The starting design is an 82-residue minibinder that lays two helices against its target, a cyclophilin TM1367-like domain-containing protein. Nothing here is measured in a lab: every structure and every effect is a computer prediction.

Target sequence: MGTLVLIFESVGEVEVELSGKNPKTVEAIIRATPFESRVNLWGDEIYFRTPVKVPQEVGEEVVELGAVAYWPPGDALCVFFGPTPVSRPGEIRPASPVNVIGRVKGDLERLRKVKQGERVRVEYRP

Starting binder sequence: QKEEKEEEEESEEEIAARILKKLLSKLFNKGTEVIQKALNSVSGDNPEEEKEYYARLAILKEMFMELEGKLEEIEEEAEEEQ

Co-folded model of the target and the binder:
Amino acid sequence: MGTLVLIFESVGEVEVELSGKNPKTVEAIIRATPFESRVNLWGDEIYFRTPVKVPQEVGEEVVELGAVAYWPPGDALCVFFGPTPVSRPGEIRPASPVNVIGRVKGDLERLRKVKQGERVRVEYRP
Amino acid sequence: QKEEKEEEEESEEEIAARILKKLLSKLFNKGTEVIQKALNSVSGDNPEEEKEYYARLAILKEMFMELEGKLEEIEEEAEEEQ
């Protein structure tokens, strides 16, 4: 399985190790690459709209640190690098169930420098 | 020469869109805070009410994304007409 790469204006390339958990969602995201969008922030979550429209697959209400997931209500990719405004202590909780597609490789600290409204480009590297 | 082209040609629509995006973000953060407090008060004891609050949160978040996108489109269109 190749690598999904998120390219943020502020911090450059962020690599995502794709998982097999939601294969239909992963395939749809890959087919849509490359694409560009604009960042939204929500607590320690980056999210942005995609051209992908797929339903909930294996939905998770709580995710692991560094998770990258698809959020069906907003047709959005999400990157979780810490708690969201609705997280309980010790957990990371999306606004509603998400299809987890992978995990950020490497250091998450630099994601804190990503700004509301900045551009992001999504690429797939086989 | 760059000063008059880039700064003086920004339309009132572009300026308004930027201001509205900032206000929208503050409103979204406040709305999220209200729902977060409601969820904290009902956690675990009333699953139907909890489900309703999560549904409202998802709608709020989706509306924010849609409105943000429309304001971005307005700003871009105004820039292109310059």
């Amino acid at each position: 399985m190749g690598t999904l790469v998120l390219i943020f204006e502020s911090v450059g390339e962020v690599e995502v190790e794709l998982s097999g958990k939601n294969p239909k969602t992963v395939e749809a995201i890959i087919r849509a690459t490359p694409f560009e969008s604009r960042v939204n922030l929500w607590g320690d979550e980056i999210y942005f709209r995609t051209p992908v429209k797929v339903p909930q697959e294996v939905g998770e209400e709580v995710v692991e640190l560094g998770a990258v997931a698809y959020w069906p209500p907003g047709d959005a990719l999400c990157v979780f690098f810490g708690p969201t405004p609705v997280s309980r202590p010790g957990e990371i909780r999306p606004a509603s169930p998400v299809n987890v597609i992978g995990r950020v490789k490497g250091d998450l600290e630099r994601l804190r420098k990503v700004k509301q409204g900045e551009r992001v480009r999504v690429e797939y590297r086989p | 020469q760059k000063e008059e082209k880039e700064e003086e040609e920004e339309s009132e629509e572009e300026i308004a869109a930027r201001i509205l995006k900032k206000l929208l973000s503050k409103l979204f953060n406040k709305g999220t805070e209200v729902i977060q407090k409601a969820l904290n008060s009902v956690s675990g004891d009333n699953p139907e009410e909890e489900k309703e609050y999560y549904a409202r949160l998802a709608i709020l978040k989706e509306m924010f994304m849609e409105l943000e996108g429309k304001l971005e489109e307005i700003e871009e269109e105004a820039e292109e007409e310059q």

On the binder's first helix, Phe28 and Thr32 rest on target Trp42, while Gln36 and Leu39 meet the target loop at Pro85 and Val86. On the second, Tyr54 and Leu57 also cover target Val86, and Lys61 and Met65 lie against the strand carrying target Tyr47. Binder Glu50, Lys61 and Glu72 form salt bridges with target Arg88, Glu45 and Arg38, respectively. Each candidate carries substitutions in the template, the best binder so far, and is compared with it.

With p.Lys61Met, the binder is predicted to hold the target far less firmly. Lysine lies against target Trp42, Tyr47 and Trp71 and pairs with Glu45. Methionine offers a similar chain without the charge, and no reliable pose emerges, suggesting that packing alone is insufficient here.

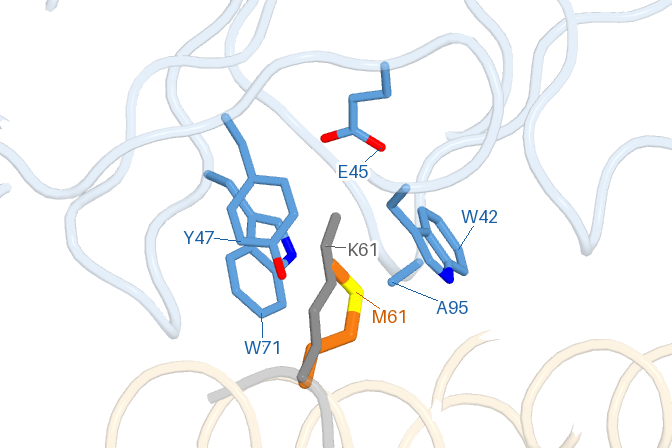
Binder p.Lys61Met near target Trp42, Glu45, Tyr47 and Trp71, with the old side chain gray, the new one orange and target residues blue. Only one of the repeated predictions is pictured each time, with dashes for its possible hydrogen bonds; only those that persist from model to model count as bonds in the text.

Once p.Phe28His and p.Gln36Ala are made, the binder is expected to grip more loosely than the template. Phe28 leans on target Trp42, and Gln36 hydrogen-bonds to the backbone of target Pro85. Histidine is more polar and alanine cannot make that bond, but the pose is uncertain and neither can be blamed alone.

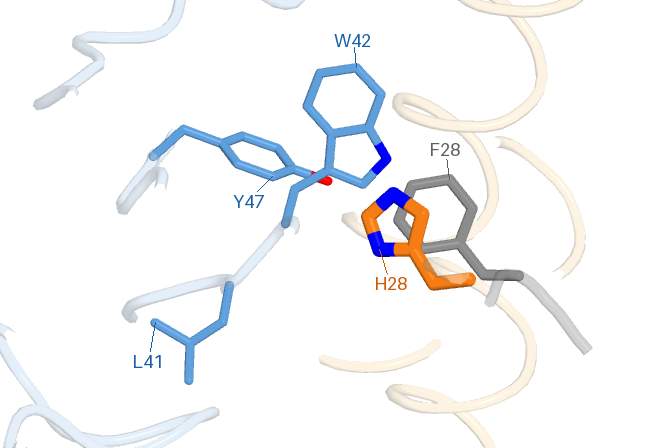
Binder p.Phe28His with target Leu41, Trp42 and Tyr47.

In the p.Glu50Asp candidate, the modelled interaction is greatly weakened. Aspartate keeps the charge but is one carbon shorter, which may spoil the pairing with target Arg88. With no trustworthy pose, the size of the effect goes unexplained.

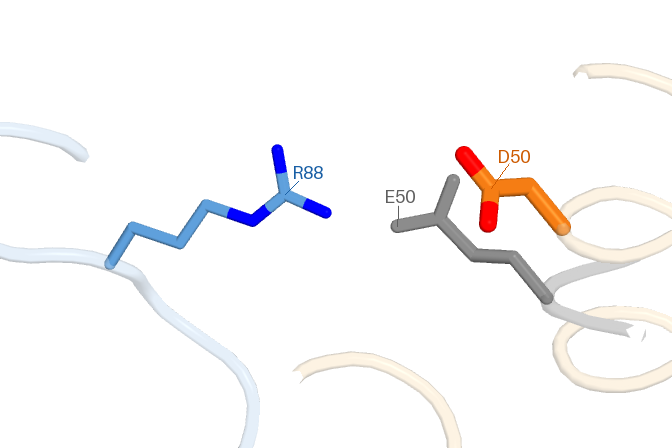
Binder p.Glu50Asp with target Arg88.

Next to the template, the candidate with p.Ala58Tyr and p.Glu62Leu is predicted to bind far worse. Ala58 only grazes target Trp71 and Ser96, and Glu62 grazes target Trp71 and Pro73. The candidate has no dependable placement; crowding by the much larger tyrosine is one possibility.

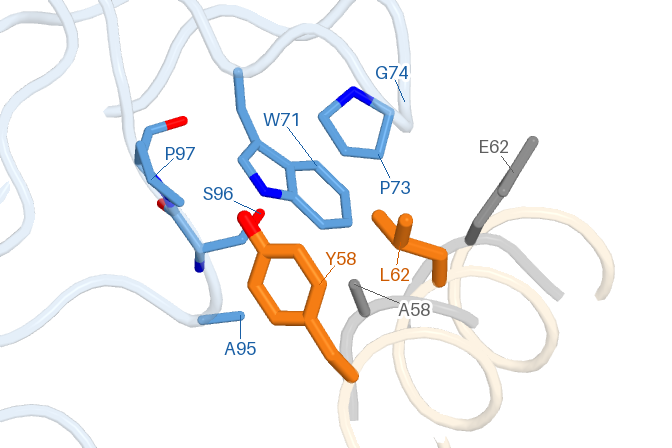
Binder p.Ala58Tyr and p.Glu62Leu, overlaid on the template's pose, near target Trp71, Pro73 and Ser96.

The next substitution is p.Leu39Tyr, and the computed hold is neither tighter nor looser. Leucine touches target Val86, whereas tyrosine finds no lasting partner, so this contact seems dispensable. The template stays.

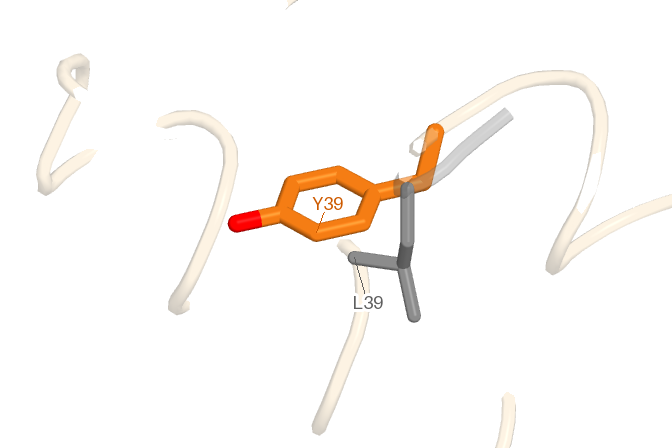
Binder p.Leu39Tyr, with the template overlaid on the new pose and no target residue near enough to draw.

With p.Leu57Phe, the binder is predicted to hold the target less firmly. Leucine fits among target Trp42, Val86 and Ala95, and phenylalanine keeps only the first two. New contacts elsewhere, including a hydrogen bond from binder Tyr54 to target Arg88, do not compensate. The flat ring probably suits this space less well than a branched chain.

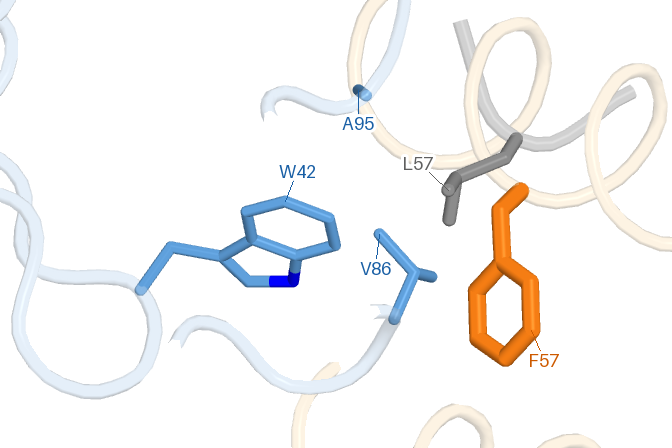
Binder p.Leu57Phe with target Trp42, Val86 and Ala95.

Once p.Glu50Ile and p.Tyr54Arg are made, the expected grip is looser than the template's. Isoleucine gives up the salt bridge to target Arg88. Arg54 still meets target Val86 and hydrogen-bonds to its backbone, but brings positive charge near target Arg88 and Arg93. Either could contribute. The drop is smaller than with Asp50, so a lost bridge probably does not fully explain that earlier result.

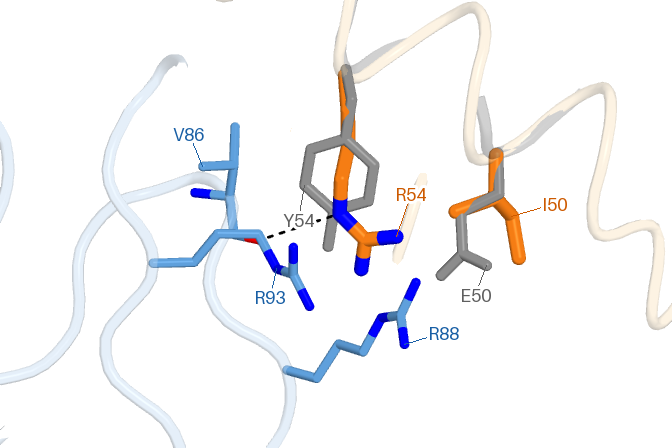
Binder p.Glu50Ile and p.Tyr54Arg near target Val86, Arg88 and Arg93, with the template overlaid on the new pose.

In the p.Gln36Trp candidate, the modelled interaction is preserved. Tryptophan trades glutamine's contacts with target Pro85 for packing against Val86 and Arg88, and binder Asn29 gains contacts with target Leu41 and Trp42. Gains and losses apparently balance, and the template is unchanged.

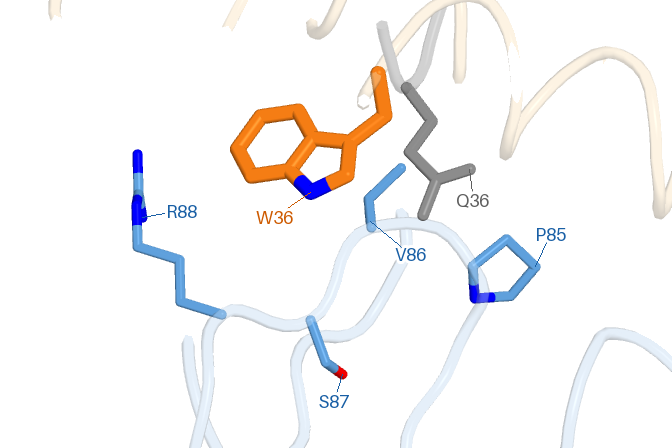
Binder p.Gln36Trp with target Pro85, Val86, Ser87 and Arg88.

Next to the template, the p.Glu62Leu candidate is predicted to bind better. Leucine brushes target Arg49 and Gly74 as well as Trp71 and Pro73, and binder Lys61 gains a hydrogen bond with target Tyr47 that involves the backbone. A nonpolar chain may suit this largely nonpolar edge. The result also points to Tyr58 as the problem in the earlier pair. Leu62 enters the template.

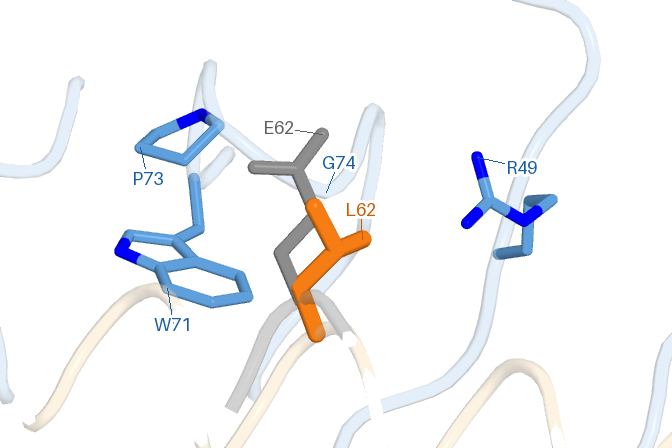
Binder p.Glu62Leu with target Arg49, Trp71, Pro73 and Gly74.

The substitution is now p.Lys61His, and the computed hold is much looser. No convincing pose remains. Histidine is shorter than lysine and mostly neutral, so it probably cannot replace the salt bridge to target Glu45.

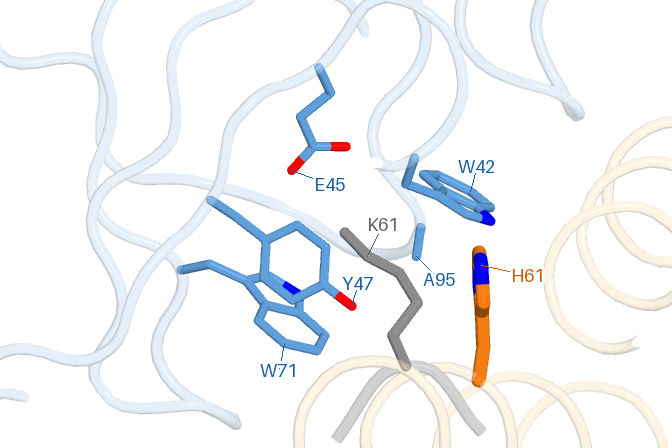
Binder p.Lys61His, overlaid on the template's pose, near target Trp42, Glu45, Tyr47 and Trp71.

With p.Phe28Val, the binder is predicted to hold the target less firmly. Phenylalanine reaches target Trp42, while valine makes no consistent contact. Together with the histidine candidate, this suggests a need for a large nonpolar ring.

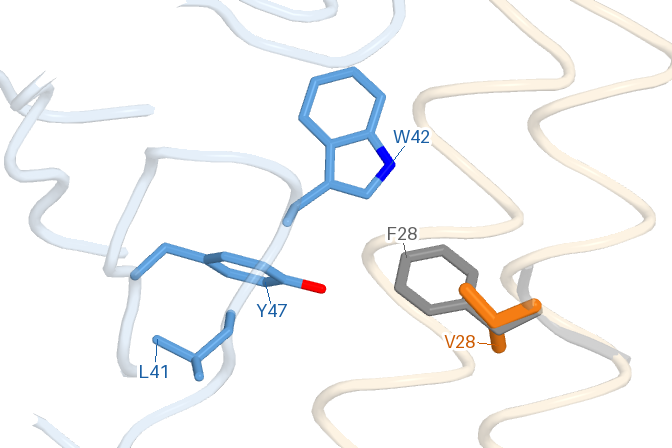
Binder p.Phe28Val with target Leu41, Trp42 and Tyr47.

Once p.Ala17Val and p.Ala38Lys are made, the binder is expected to grip more tightly than the template. Neither position has a stable target contact, before or after. Elsewhere, binder Met65 picks up target Ala76, and binder Glu76 loses a salt bridge to target Arg119. These shifts do not clearly explain the gain, and neither substitution can be credited alone. Both are carried forward.

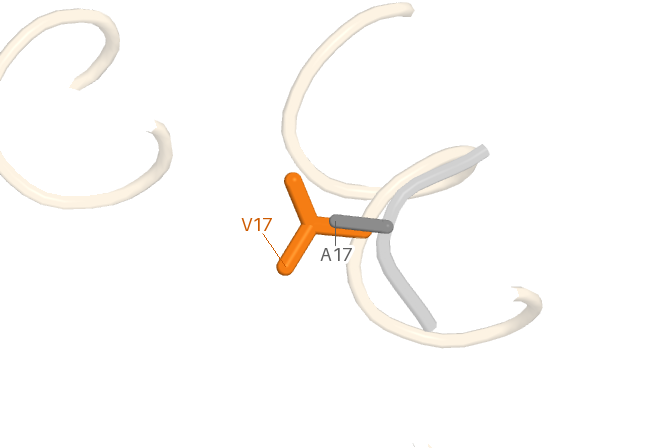
Binder p.Ala17Val, with no target residue near enough to draw.

In the p.Tyr54Lys candidate, the modelled interaction is weakened. Tyrosine's packing on target Val86 and Arg93 disappears, and binder Thr32 and Leu57 also lose contacts. Like arginine before it, lysine sits near target Arg88 and Arg93, making charge repulsion a plausible shared cause.

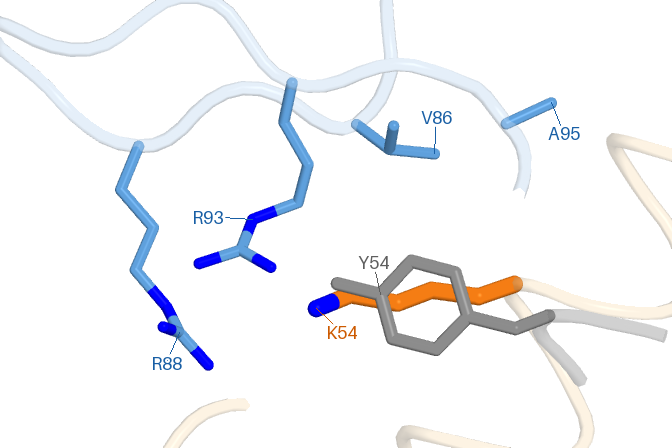
Binder p.Tyr54Lys with target Val86, Arg88, Arg93 and Ala95.

Next to the template, the candidate with p.Leu39Val and p.Lys61Glu is predicted to bind far worse. Its pose is unresolved. Leu39 only skims target Val86 in this template, whereas Glu61 would face target Glu45 with a like charge. The reversal is the likelier cause, though it is not tested alone.

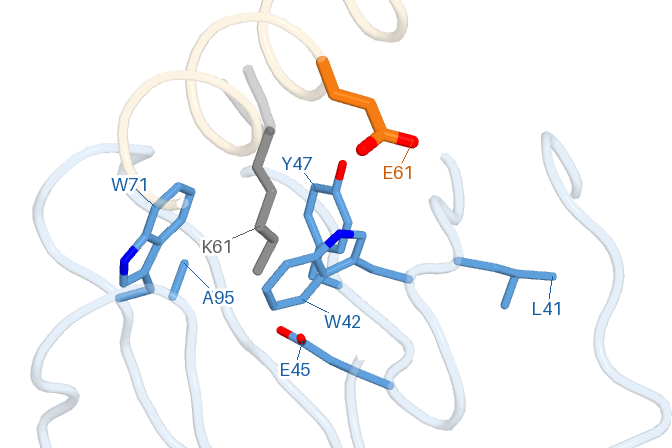
Binder p.Lys61Glu near target Trp42, Glu45, Tyr47 and Trp71.

Then comes p.Met65Ile, and the computed hold is much looser. Methionine spans target Asn40, Tyr47, Phe48, Arg49, Gly74 and Ala76. Isoleucine gains target Trp71 but loses Asn40, Phe48 and Ala76, and binder Thr32 and Gln36 lose their hydrogen bonds to the target. A shorter, branched chain seems to seat poorly here, disturbing the other helix too.

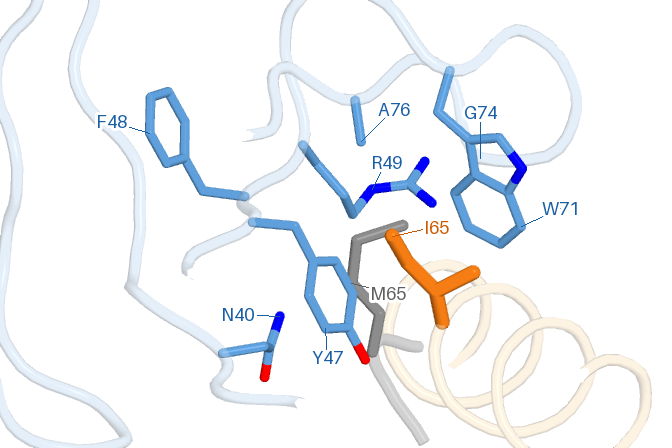
Binder p.Met65Ile with target Asn40, Tyr47, Phe48, Arg49, Trp71, Gly74 and Ala76.

With p.Glu72Met, the binder is predicted to hold the target less firmly. Methionine still lies against target Arg38 but cannot form the salt bridge, and binder Met65 slips off target Ala76. The negative charge appears to matter beyond simple contact.

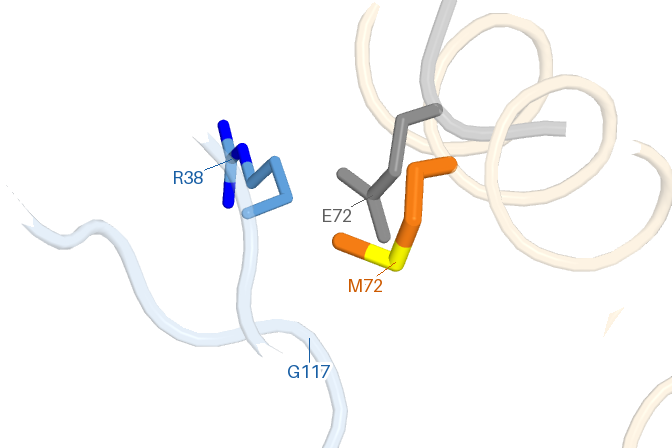
Binder p.Glu72Met with target Arg38 and Gly117.

Once p.Lys61Asn is made, the expected grip is looser than the template's. Asparagine keeps contact with target Trp42, Tyr47 and Trp71 and hydrogen-bonds to Tyr47, perhaps explaining why it costs less than the other replacements here. The bridge to target Glu45 is gone, however, as is binder Leu57's contact with target Ala95.

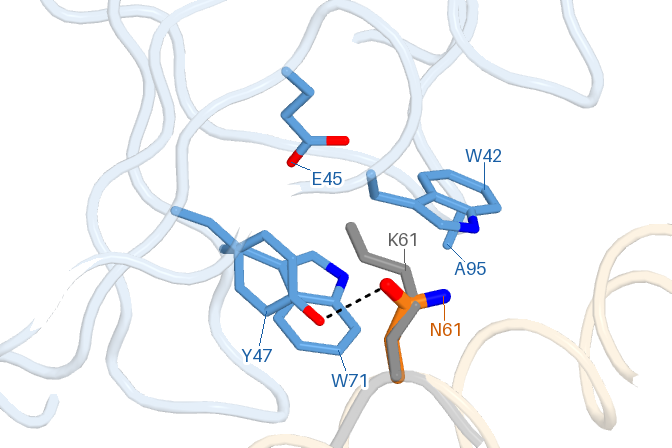
Binder p.Lys61Asn near target Trp42, Glu45, Tyr47 and Trp71.

In the p.Glu68Met candidate, the modelled interaction is strengthened. Both side chains only lightly touch target Asn40 and Gln116, so the contacts do not explain the gain. Removing a charge from a partly covered edge may help. Met68 joins the template.

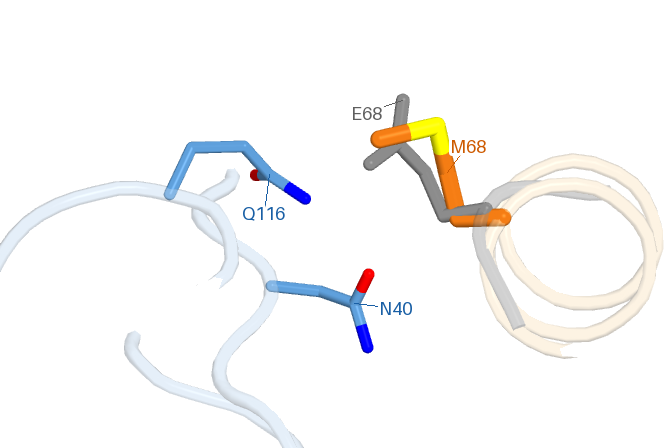
Binder p.Glu68Met with target Asn40 and Gln116.

The best design overall carries p.Ala17Val, p.Ala38Lys, p.Glu62Leu and p.Glu68Met. It is predicted to bind far better than the starting design, with a confidently modelled interface. Most original contacts persist, while binder Phe64 now rests on target Gln116, and binder Glu66 and Glu76 pair with target Arg49 and Arg38.

Final binder sequence: QKEEKEEEEESEEEIAVRILKKLLSKLFNKGTEVIQKKLNSVSGDNPEEEKEYYARLAILKLMFMELMGKLEEIEEEAEEEQ

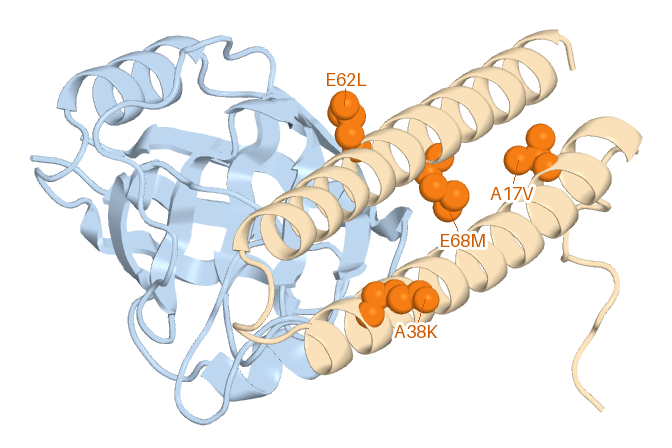
The final complex, with the target pale blue, the binder pale orange and side chains that differ from the start as orange spheres.

For this target, the predictions favor a binder centered on Lys61, whose long chain crosses target Trp42, Tyr47 and Trp71 and whose charge meets Glu45, and on the flexible, unbranched Met65. Around them they favor a large nonpolar ring at binder position 28, leucine at 57, tyrosine at 54, and glutamates at 50 and 72 facing target Arg88 and Arg38. The gains come from outside this core: nonpolar chains in place of glutamate at 62 and 68, and the unexplained pair of Val17 and Lys38. Binder positions 36 and 39 tolerate the aromatic residues tried. The predictions argue against replacing Lys61, branching at 65, shortening Glu50, neutralizing Glu72, shrinking Phe28, putting a ring at 57 or positive charge at 54, and probably against bulk at 58.